The target is the small CPxCG-related zinc finger protein: MSDHEELTTCEGCSKPIHNGDRYHRGGDVDLCEECAPDYLDLLVTPNSFTDADGGPLTAETAQAIFDEHIAAGGSAEDKMVSKP

The starting binder is a nanobody: QVQLQESGGGLVQAGGSLRLSCAASGGISDIILIGWFRQAPGKEREFVAASNWDLDFTYYADSVRGRFTISRDNAKNTVYLEMNSLKPEDTAVYYCAAIGGGGGRLRNSKFYNFWGQGTQVTVSS

Predicted complex (target, then binder):
């Protein structure tokens, strides 16, 4: 409800992440938009990301996600963030 | 622990070329990514280029793509930044950096664990 309410803390810089902020949720780690990976990072180290079953992404799945993002008009440099 | 030492900086005229070296020692097998960053006076440090150790993957900032090339000498555990068609805007202290272990952020200097001391590149007009 409140957008200034603290939701979690960024593991990269220790700054608070507030309700309504865009951020990255990766396994056990939350990262603010500044510290979040971009889509290029997805290709470089896919096994540091998790699939829907909680296991590491394969290179094939990472490439498919990247390609879909590009096809939708995105950039490799875009941050992998979403709203809660 | 990985240690990095840059060399090869200097003064060069616009349009010229330089090759920077980054000699790695210590836990080299732990290196996932190696990258180059630069910082001009009065500016924030910016990403220049990066690759994995084996050079299967390389990535360049738009400002240097086509002019700069990462290469490696297997015998010396040394990565190079070959800089061609240099411009006055390339003037900066250049840093070699590495990501060893954990997850990385290719273009985010905060996530590079190991840094060299820097080498000055000055491009005169």
């Amino acid at each position: 409800m409140s957008d200034h309410e603290e939701l979690t803390t960024c593991e990269g810089c220790s700054k608070p992440i507030h309700n309504g902020d865009r951020y990255h949720r990766g396994g056990d780690v939350d990262l603010c938009e500044e510290c979040a990976p971009d889509y290029l990072d997805l290709l470089v180290t896919p096994n540091s990301f998790t699939d829907a079953d909680g296991g590491p992404l394969t290179a094939e799945t990472a490439q498919a996600i990247f390609d879909e993002h590009i096809a939708a008009g995105g950039s490799a440099e875009d941050k992998m963030v979403s709203k809660p | 622990q990985v240690q990095l030492q840059e060399s090869g900086g200097g003064l060069v005229q616009a349009g010229g070329s330089l090759r920077l070296s980054c000699a790695a020692s210590g836990g080299i097998s732990d290196i996932i990514l190696i990258g180059w960053f630069r910082q001009a006076p009065g500016k924030e440090r910016e990403f220049v280029a990066a690759s994995n150790w084996d050079l299967d993957f390389t990535y360049y900032a738009d400002s240097v793509r086509g002019r700069f090339t990462i290469s490696r000498d297997n015998a010396k555990n040394t990565v190079y930044l070959e800089m061609n068609s240099l411009k006055p805007e390339d003037t900066a202290v250049y840093y070699c950096a590495a990501i060893g272990g954990g997850g990385g952020r290719l273009r985010n200097s905060k996530f590079y664990n190991f840094w060299g001391q820097g080498t000055q590149v000055t491009v005169s007009s």

Every structure and outcome here is computed, and none has been measured.

Does Ile32Val + Phe111Leu raise binding? It doesn't; predicted binding drops. In the starting binder, Phe111 in the CDR3 loop rests against the target's Cys35, while Ile32 in CDR1 grazes its Thr45. Both swaps shrink a hydrophobic side chain, which may loosen the fit, but the variant cannot be placed reliably on the target. The starting design stays.

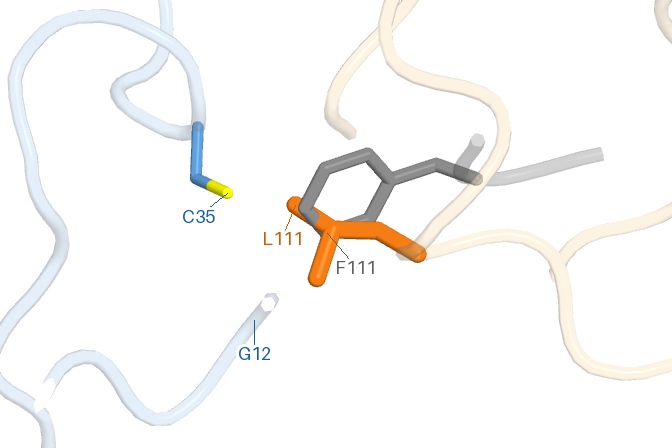
Phe111Leu beside Gly12 and Cys35, with the old side chain in gray, the new one in orange and target residues in blue. These views use one predicted model apiece and draw its polar contacts as dashes; only those that persist from model to model count as bonds in the text.

Will binding rise after Asn108Ser + Lys110Ser + Phe111Tyr? No, it is predicted to fall. The binder's Asn108 hydrogen-bonds to the backbone of target Glu34, and Lys110 forms a salt bridge with that residue's side chain. Short, neutral serines probably cannot stand in, though the tyrosine's added hydroxyl could matter too. The binding geometry becomes uncertain, and the swaps are dropped.

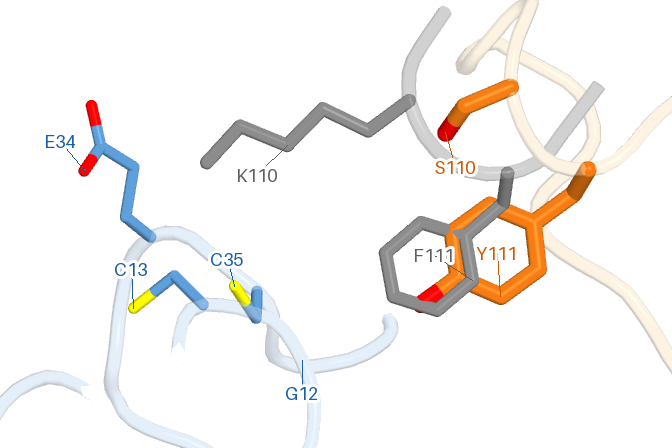
Lys110Ser + Phe111Tyr near target Gly12, Cys13, Glu34 and Cys35.

Does Gly102Asn + Gly103Lys impair binding? No, it greatly improves predicted binding. Neither CDR3 glycine had a lasting contact. Now Lys103 lies against target Ser48, and Asn102 brushes Thr45 and Ser48. Elsewhere, the binder's Phe57 gains target Leu43, and its Leu106 trades Leu40 for Val44. Replacing flexible glycines may steady the loop as well as add surface. This becomes the best design so far.

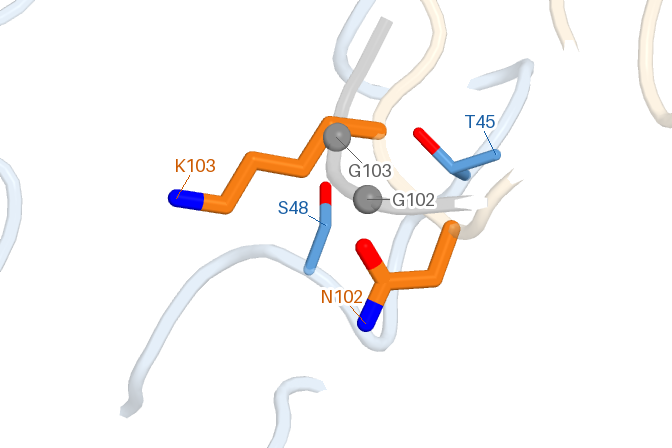
Gly102Asn + Gly103Lys with target Thr45 and Ser48.

What does Tyr59Arg + Arg105Ser do to affinity? It sharply reduces predicted affinity. Tyr59 in CDR2 leans on target Leu40 and hydrogen-bonds to Glu77, while the binder's Arg105 lies against target Pro37. With both replaced, no dependable complex emerges, so the new side chains' roles are unknown. Neither swap is kept at this step.

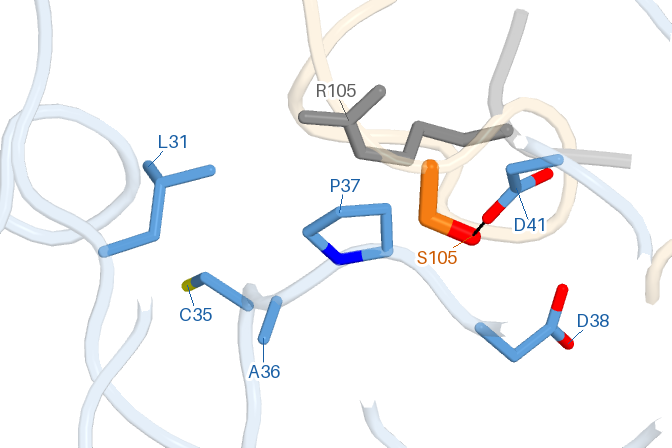
Arg105Ser beside target Cys35, Pro37, Asp38 and Asp41.

Does Ile34Val + Gly100Ser + Asn102Gly + Lys103Gly strengthen binding? It doesn't; modelled binding is far weaker. Binder positions 34 and 100 make no lasting contact before or after. With the glycines restored, the packing of Lys103 on target Ser48 fades to a light touch, and Phe57 loses target Leu43. Undoing the earlier gain is the likeliest cause, so Asn102 and Lys103 stay.

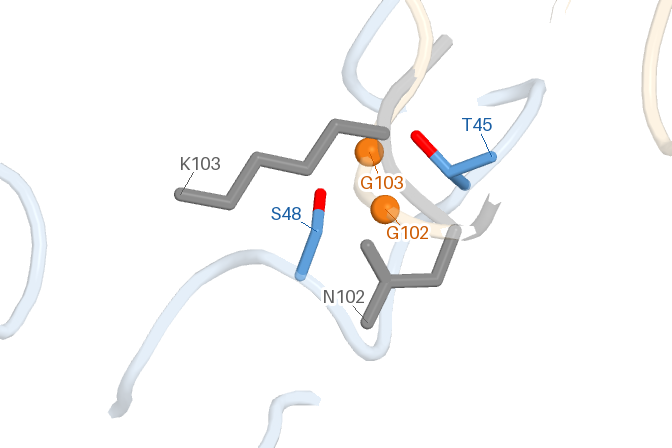
Asn102Gly + Lys103Gly with target Thr45 and Ser48.

Does binding go up after Leu33Trp + Phe57Ala + Arg105Glu? No, it is predicted to fall steeply. The binder's Leu33 and Phe57 cover target Val44, with Phe57 also reaching Leu43. One grows much bulkier and the other loses its ring, while Glu105 could bring negative charge near target Asp38 and Asp41. Any of these might hurt. The variant finds no convincing placement and is discarded.

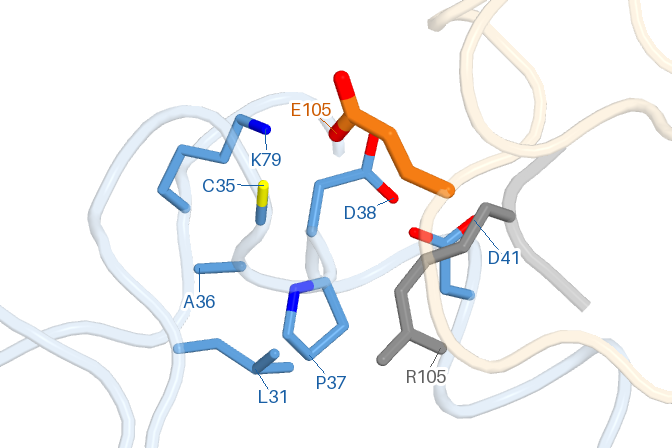
Arg105Glu, with the variant laid onto the earlier design's pose, near target Pro37, Asp38 and Asp41.

Does Lys103Arg + Arg105His weaken binding? Yes, predicted binding suffers badly. The swaps replace the side chains resting on target Ser48 and Pro37. Arginine keeps the charge at 103 but has a broader tip, and histidine at 105 is shorter and mostly neutral. Without a trustworthy structure, the contacts cannot explain the loss. The best design so far stands.

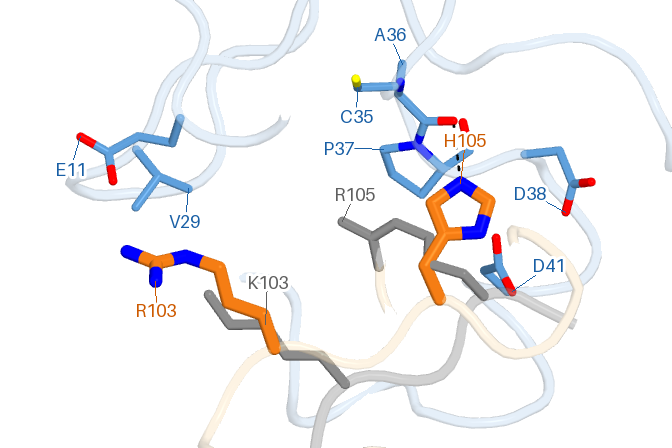
Lys103Arg + Arg105His near target Glu11, Val29, Pro37 and Asp38.

What happens to affinity with Asn102Ser + Arg107His? It drops a long way in the prediction. The binder's Asn102 only skims the target, but Arg107 forms a salt bridge with target Asp38, lies against Leu40 and Glu77, and hydrogen-bonds to the Glu77 backbone. Histidine probably cannot span that network in this arrangement, although the variant's geometry is unresolved. Both swaps are set aside.

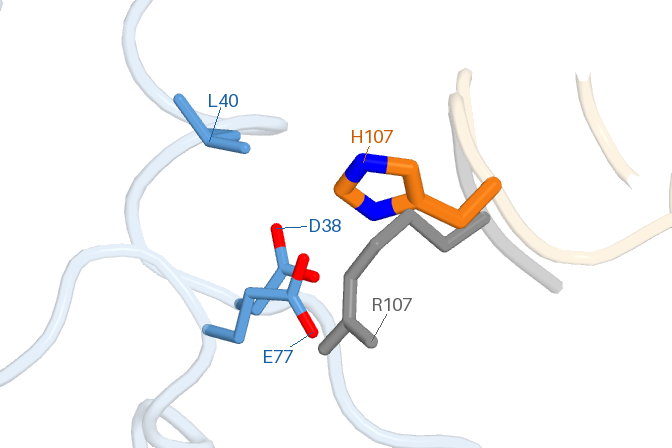
Arg107His with target Asp38, Leu40 and Glu77.

Can Tyr59Phe + Asn102Ser + Gly104Leu + Arg107Phe raise binding? No, it lowers predicted binding severely. The binder gives up the hydroxyl that bonds to target Glu77 and the charge that pairs with Asp38. Leucine may also crowd position 104, where the glycine backbone hydrogen-bonds to target Thr45. No reliable complex is available to separate these possibilities, and nothing carries forward.

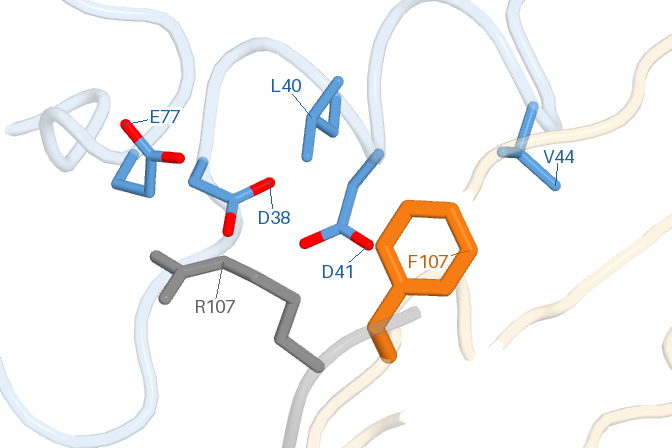
Arg107Phe among target Asp38, Leu40, Asp41, Val44 and Glu77.

Does binding rise after Arg105Asn + Lys110Arg? No, computed binding falls. Asn105 only grazes target Pro37 and its surroundings, and position 110 exchanges its salt bridge to target Glu34 for faint contacts with Gly12, Cys13 and Cys35. The binder shifts, bringing Ile32 and Leu33 onto target Thr45 but pulling Phe57 off Leu43 and Val44. That seems a poor trade, and the swaps are dropped.

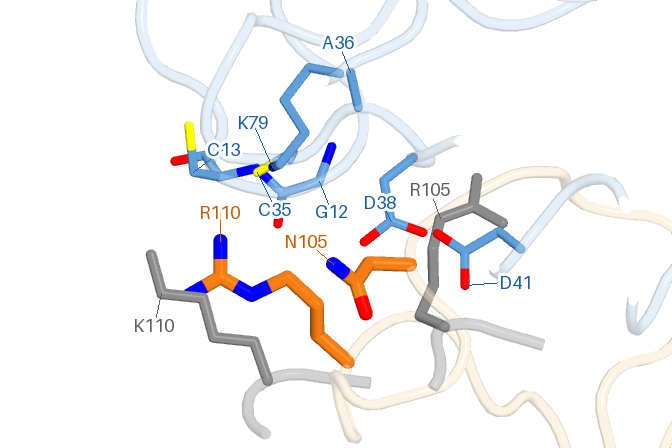
Arg105Asn + Lys110Arg near target Gly12, Cys13, Cys35 and Asp38.

Does Phe57Val + Tyr59Arg + Arg105Ser impair binding? No, predicted binding improves. The binder shifts, and Arg59 forms salt bridges with target Asp38 and Asp41 while resting on Leu40. Ser105 makes a backbone-to-backbone hydrogen bond with target Cys35, Val57 sits on target Val44, and the binder's Asn52 bonds to the Val44 backbone.

Tyr59Arg + Arg105Ser fared very poorly on this same background, so Phe57Val makes the difference in their company. Perhaps the smaller side chain lets the binder settle where arginine can reach both aspartates. All three swaps carry forward.

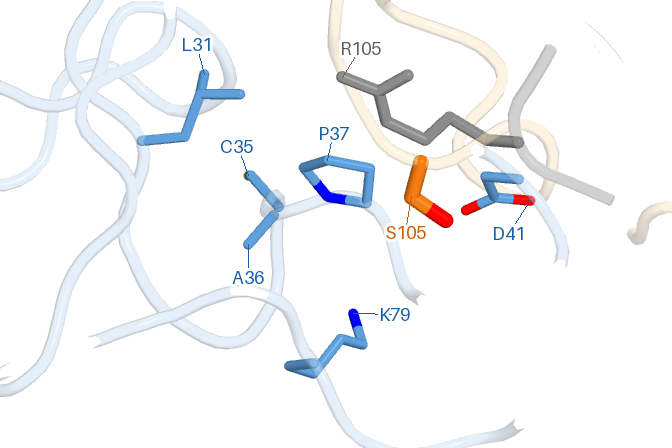
Arg105Ser with target Cys35, Ala36, Pro37 and Asp41.

What does Thr58Ala + Ile99Thr + Arg107Lys do to affinity? It raises predicted affinity, though the contacts don't clearly say why. Binder position 58 still just brushes target Val44, and 99 has no steady partner. Lys107 gives up arginine's salt bridge to target Asp38, but also its closeness to the positive Lys79. With the binder's Arg59 now pairing with Asp38, easing that repulsion may be worth the loss. This is the new best design so far.

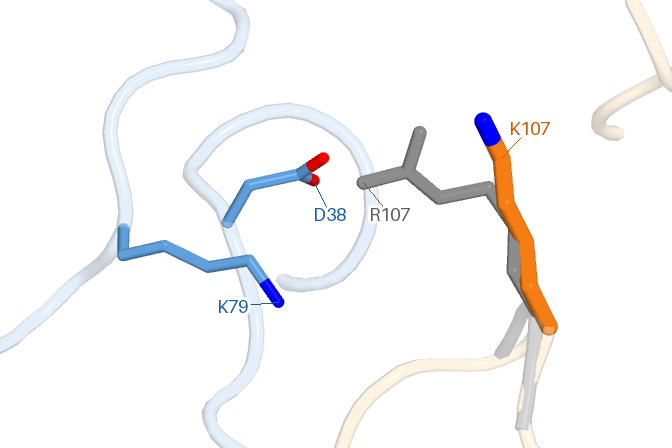
Arg107Lys with target Asp38 and Lys79.

Does Lys110Arg + Asn113Asp increase binding? It doesn't; predicted binding is about flat. Where lysine only grazed the target, Arg110 hydrogen-bonds to the backbone of target Gly12 and rests on Cys13. Binder position 113 has no lasting contact either way. The added contacts may be worth little, or the aspartate may offset them. The pair is not kept.

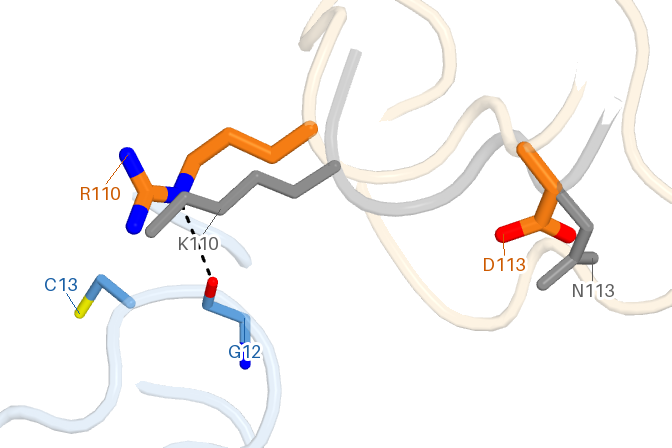
Lys110Arg + Asn113Asp with target Gly12 and Cys13.

Will binding rise after Ile28Thr + Leu33Ala + Ser109Pro + Lys110Arg? Yes, it is predicted to rise. Arg110 again engages target Gly12 and Cys13, while Ala33 eases away from target Thr45. The binder's Asn52 and Arg59 close onto target Val44, and the Leu106 backbone regains a hydrogen bond to target Asp41.

Thr28 and Pro109 make no steady contact, though proline may stiffen CDR3. Since Lys110Arg brought no net gain alongside Asn113Asp, it cannot simply take the credit. All four swaps are kept.

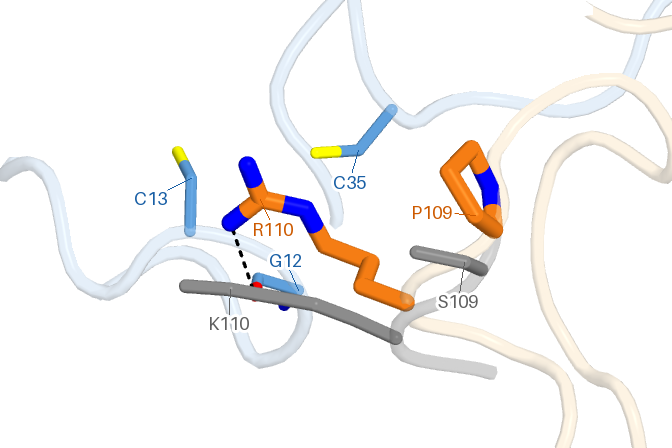
Ser109Pro + Lys110Arg near target Gly12, Cys13 and Cys35.

Does Val57Phe + Arg59Pro + Ser105Ala + Leu106Tyr hurt binding? Yes, modelled binding is far weaker. Pro59 loses the salt bridges to target Asp38 and Asp41. Target Cys35 loses both its backbone bond to binder position 105 and its packing with Phe111. The new rings at 57 and 106 do reach target Leu40 and Val44, but apparently cannot compensate. The best design so far is unchanged.

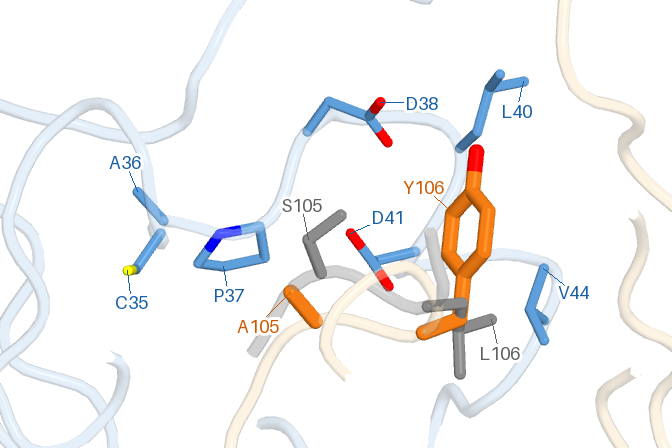
Ser105Ala + Leu106Tyr beside target Cys35, Leu40, Asp41 and Val44.

How does Ala50Gln + Arg59Lys + Asn108His affect affinity? It greatly reduces predicted affinity, and the contacts offer little explanation. Lys59 keeps the salt bridges, Gln50 meets target Val44, and His108 bonds to the backbone of target Glu34. The visible losses are modest: position 59 leaves Val44, and Arg110 no longer rests on target Cys13. The swaps are rejected.

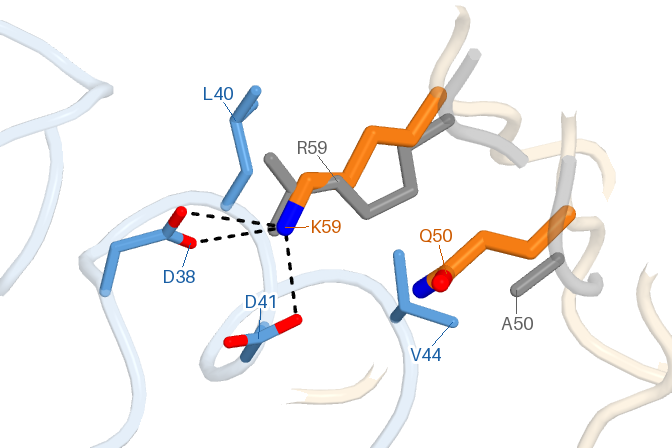
Ala50Gln + Arg59Lys with target Asp38, Leu40, Asp41 and Val44.

Does Val57Thr + Gly101Ser + Asn102Gly + Lys103Ile raise binding? It doesn't; predicted binding stays roughly level. Thr57 keeps valine's packing and adds a hydrogen bond to the backbone of target Val44. Ser101 skims target Ser48, and Gly102 preserves a backbone bond to it. Ile103 trades lysine's contacts with target Asp28 and Val29 for packing against Gly26, Pro37, Ser48 and Phe49, while Arg110 loses its bond to target Gly12. Gains and losses seem to cancel, and the swaps are not adopted.

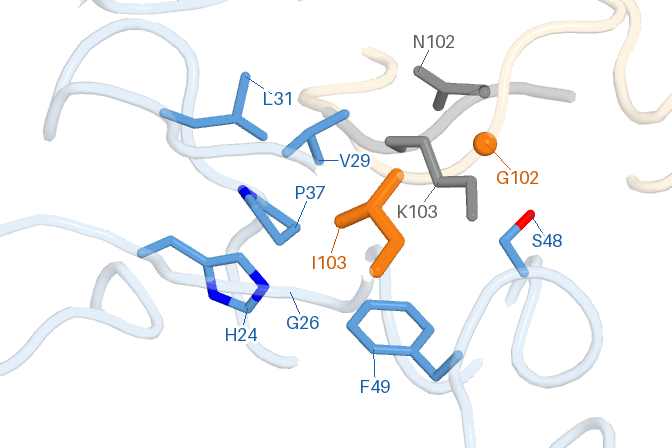
Asn102Gly + Lys103Ile near target Gly26, Val29, Pro37, Ser48 and Phe49.

The overall best is the design completed by Ile28Thr + Leu33Ala + Ser109Pro + Lys110Arg. Its interface is modelled with confidence, and it is predicted to bind far better than the start.

Its sequence is: QVQLQESGGGLVQAGGSLRLSCAASGGTSDIIAIGWFRQAPGKEREFVAASNWDLDVARYADSVRGRFTISRDNAKNTVYLEMNSLKPEDTAVYYCAATGGNKGSLKNPRFYNFWGQGTQVTVSS

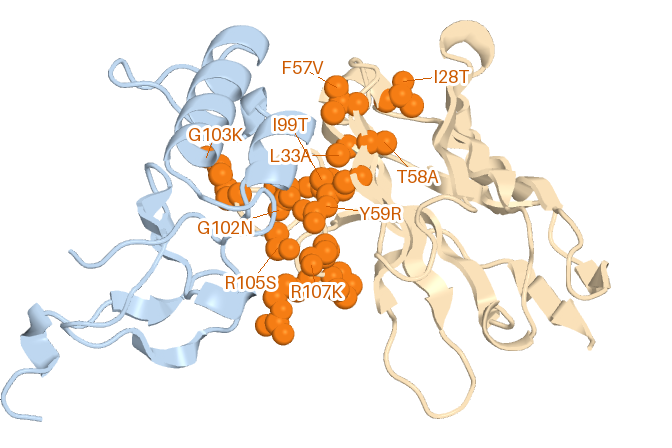
The whole final complex, with the target in pale blue, the binder in pale orange and side chains that differ from the start as orange spheres.

The predictions favor a binder that serves both the acidic and the hydrophobic residues in the target's stretch from Asp38 to Val44. Arginine at binder position 59 does both, pairing with Asp38 and Asp41 while lying across Leu40 and Val44. It does well with a compact, branched residue at 57, either valine or threonine. The binder's Asn52 and Leu106 complete the cover of Val44, and its Ile32 and Leu55 extend onto target Thr45 and Pro46.

In CDR3, the favored arrangement has a small serine at 105, its backbone bonded to target Cys35, and a substantial side chain at 103, either lysine reaching target Asp28 or isoleucine packing nearby. Position 102 holds target Ser48 through its backbone. Arg110 and Phe111 cover the target's Gly12, Cys13 and Cys35.

The predictions disfavor combinations that put glycine at both 102 and 103, phenylalanine at 57 beside Arg59, proline or lysine in place of Arg59, or negative charge at 105. Most of these lessons come from grouped swaps, so each side chain is best judged together with its neighbors.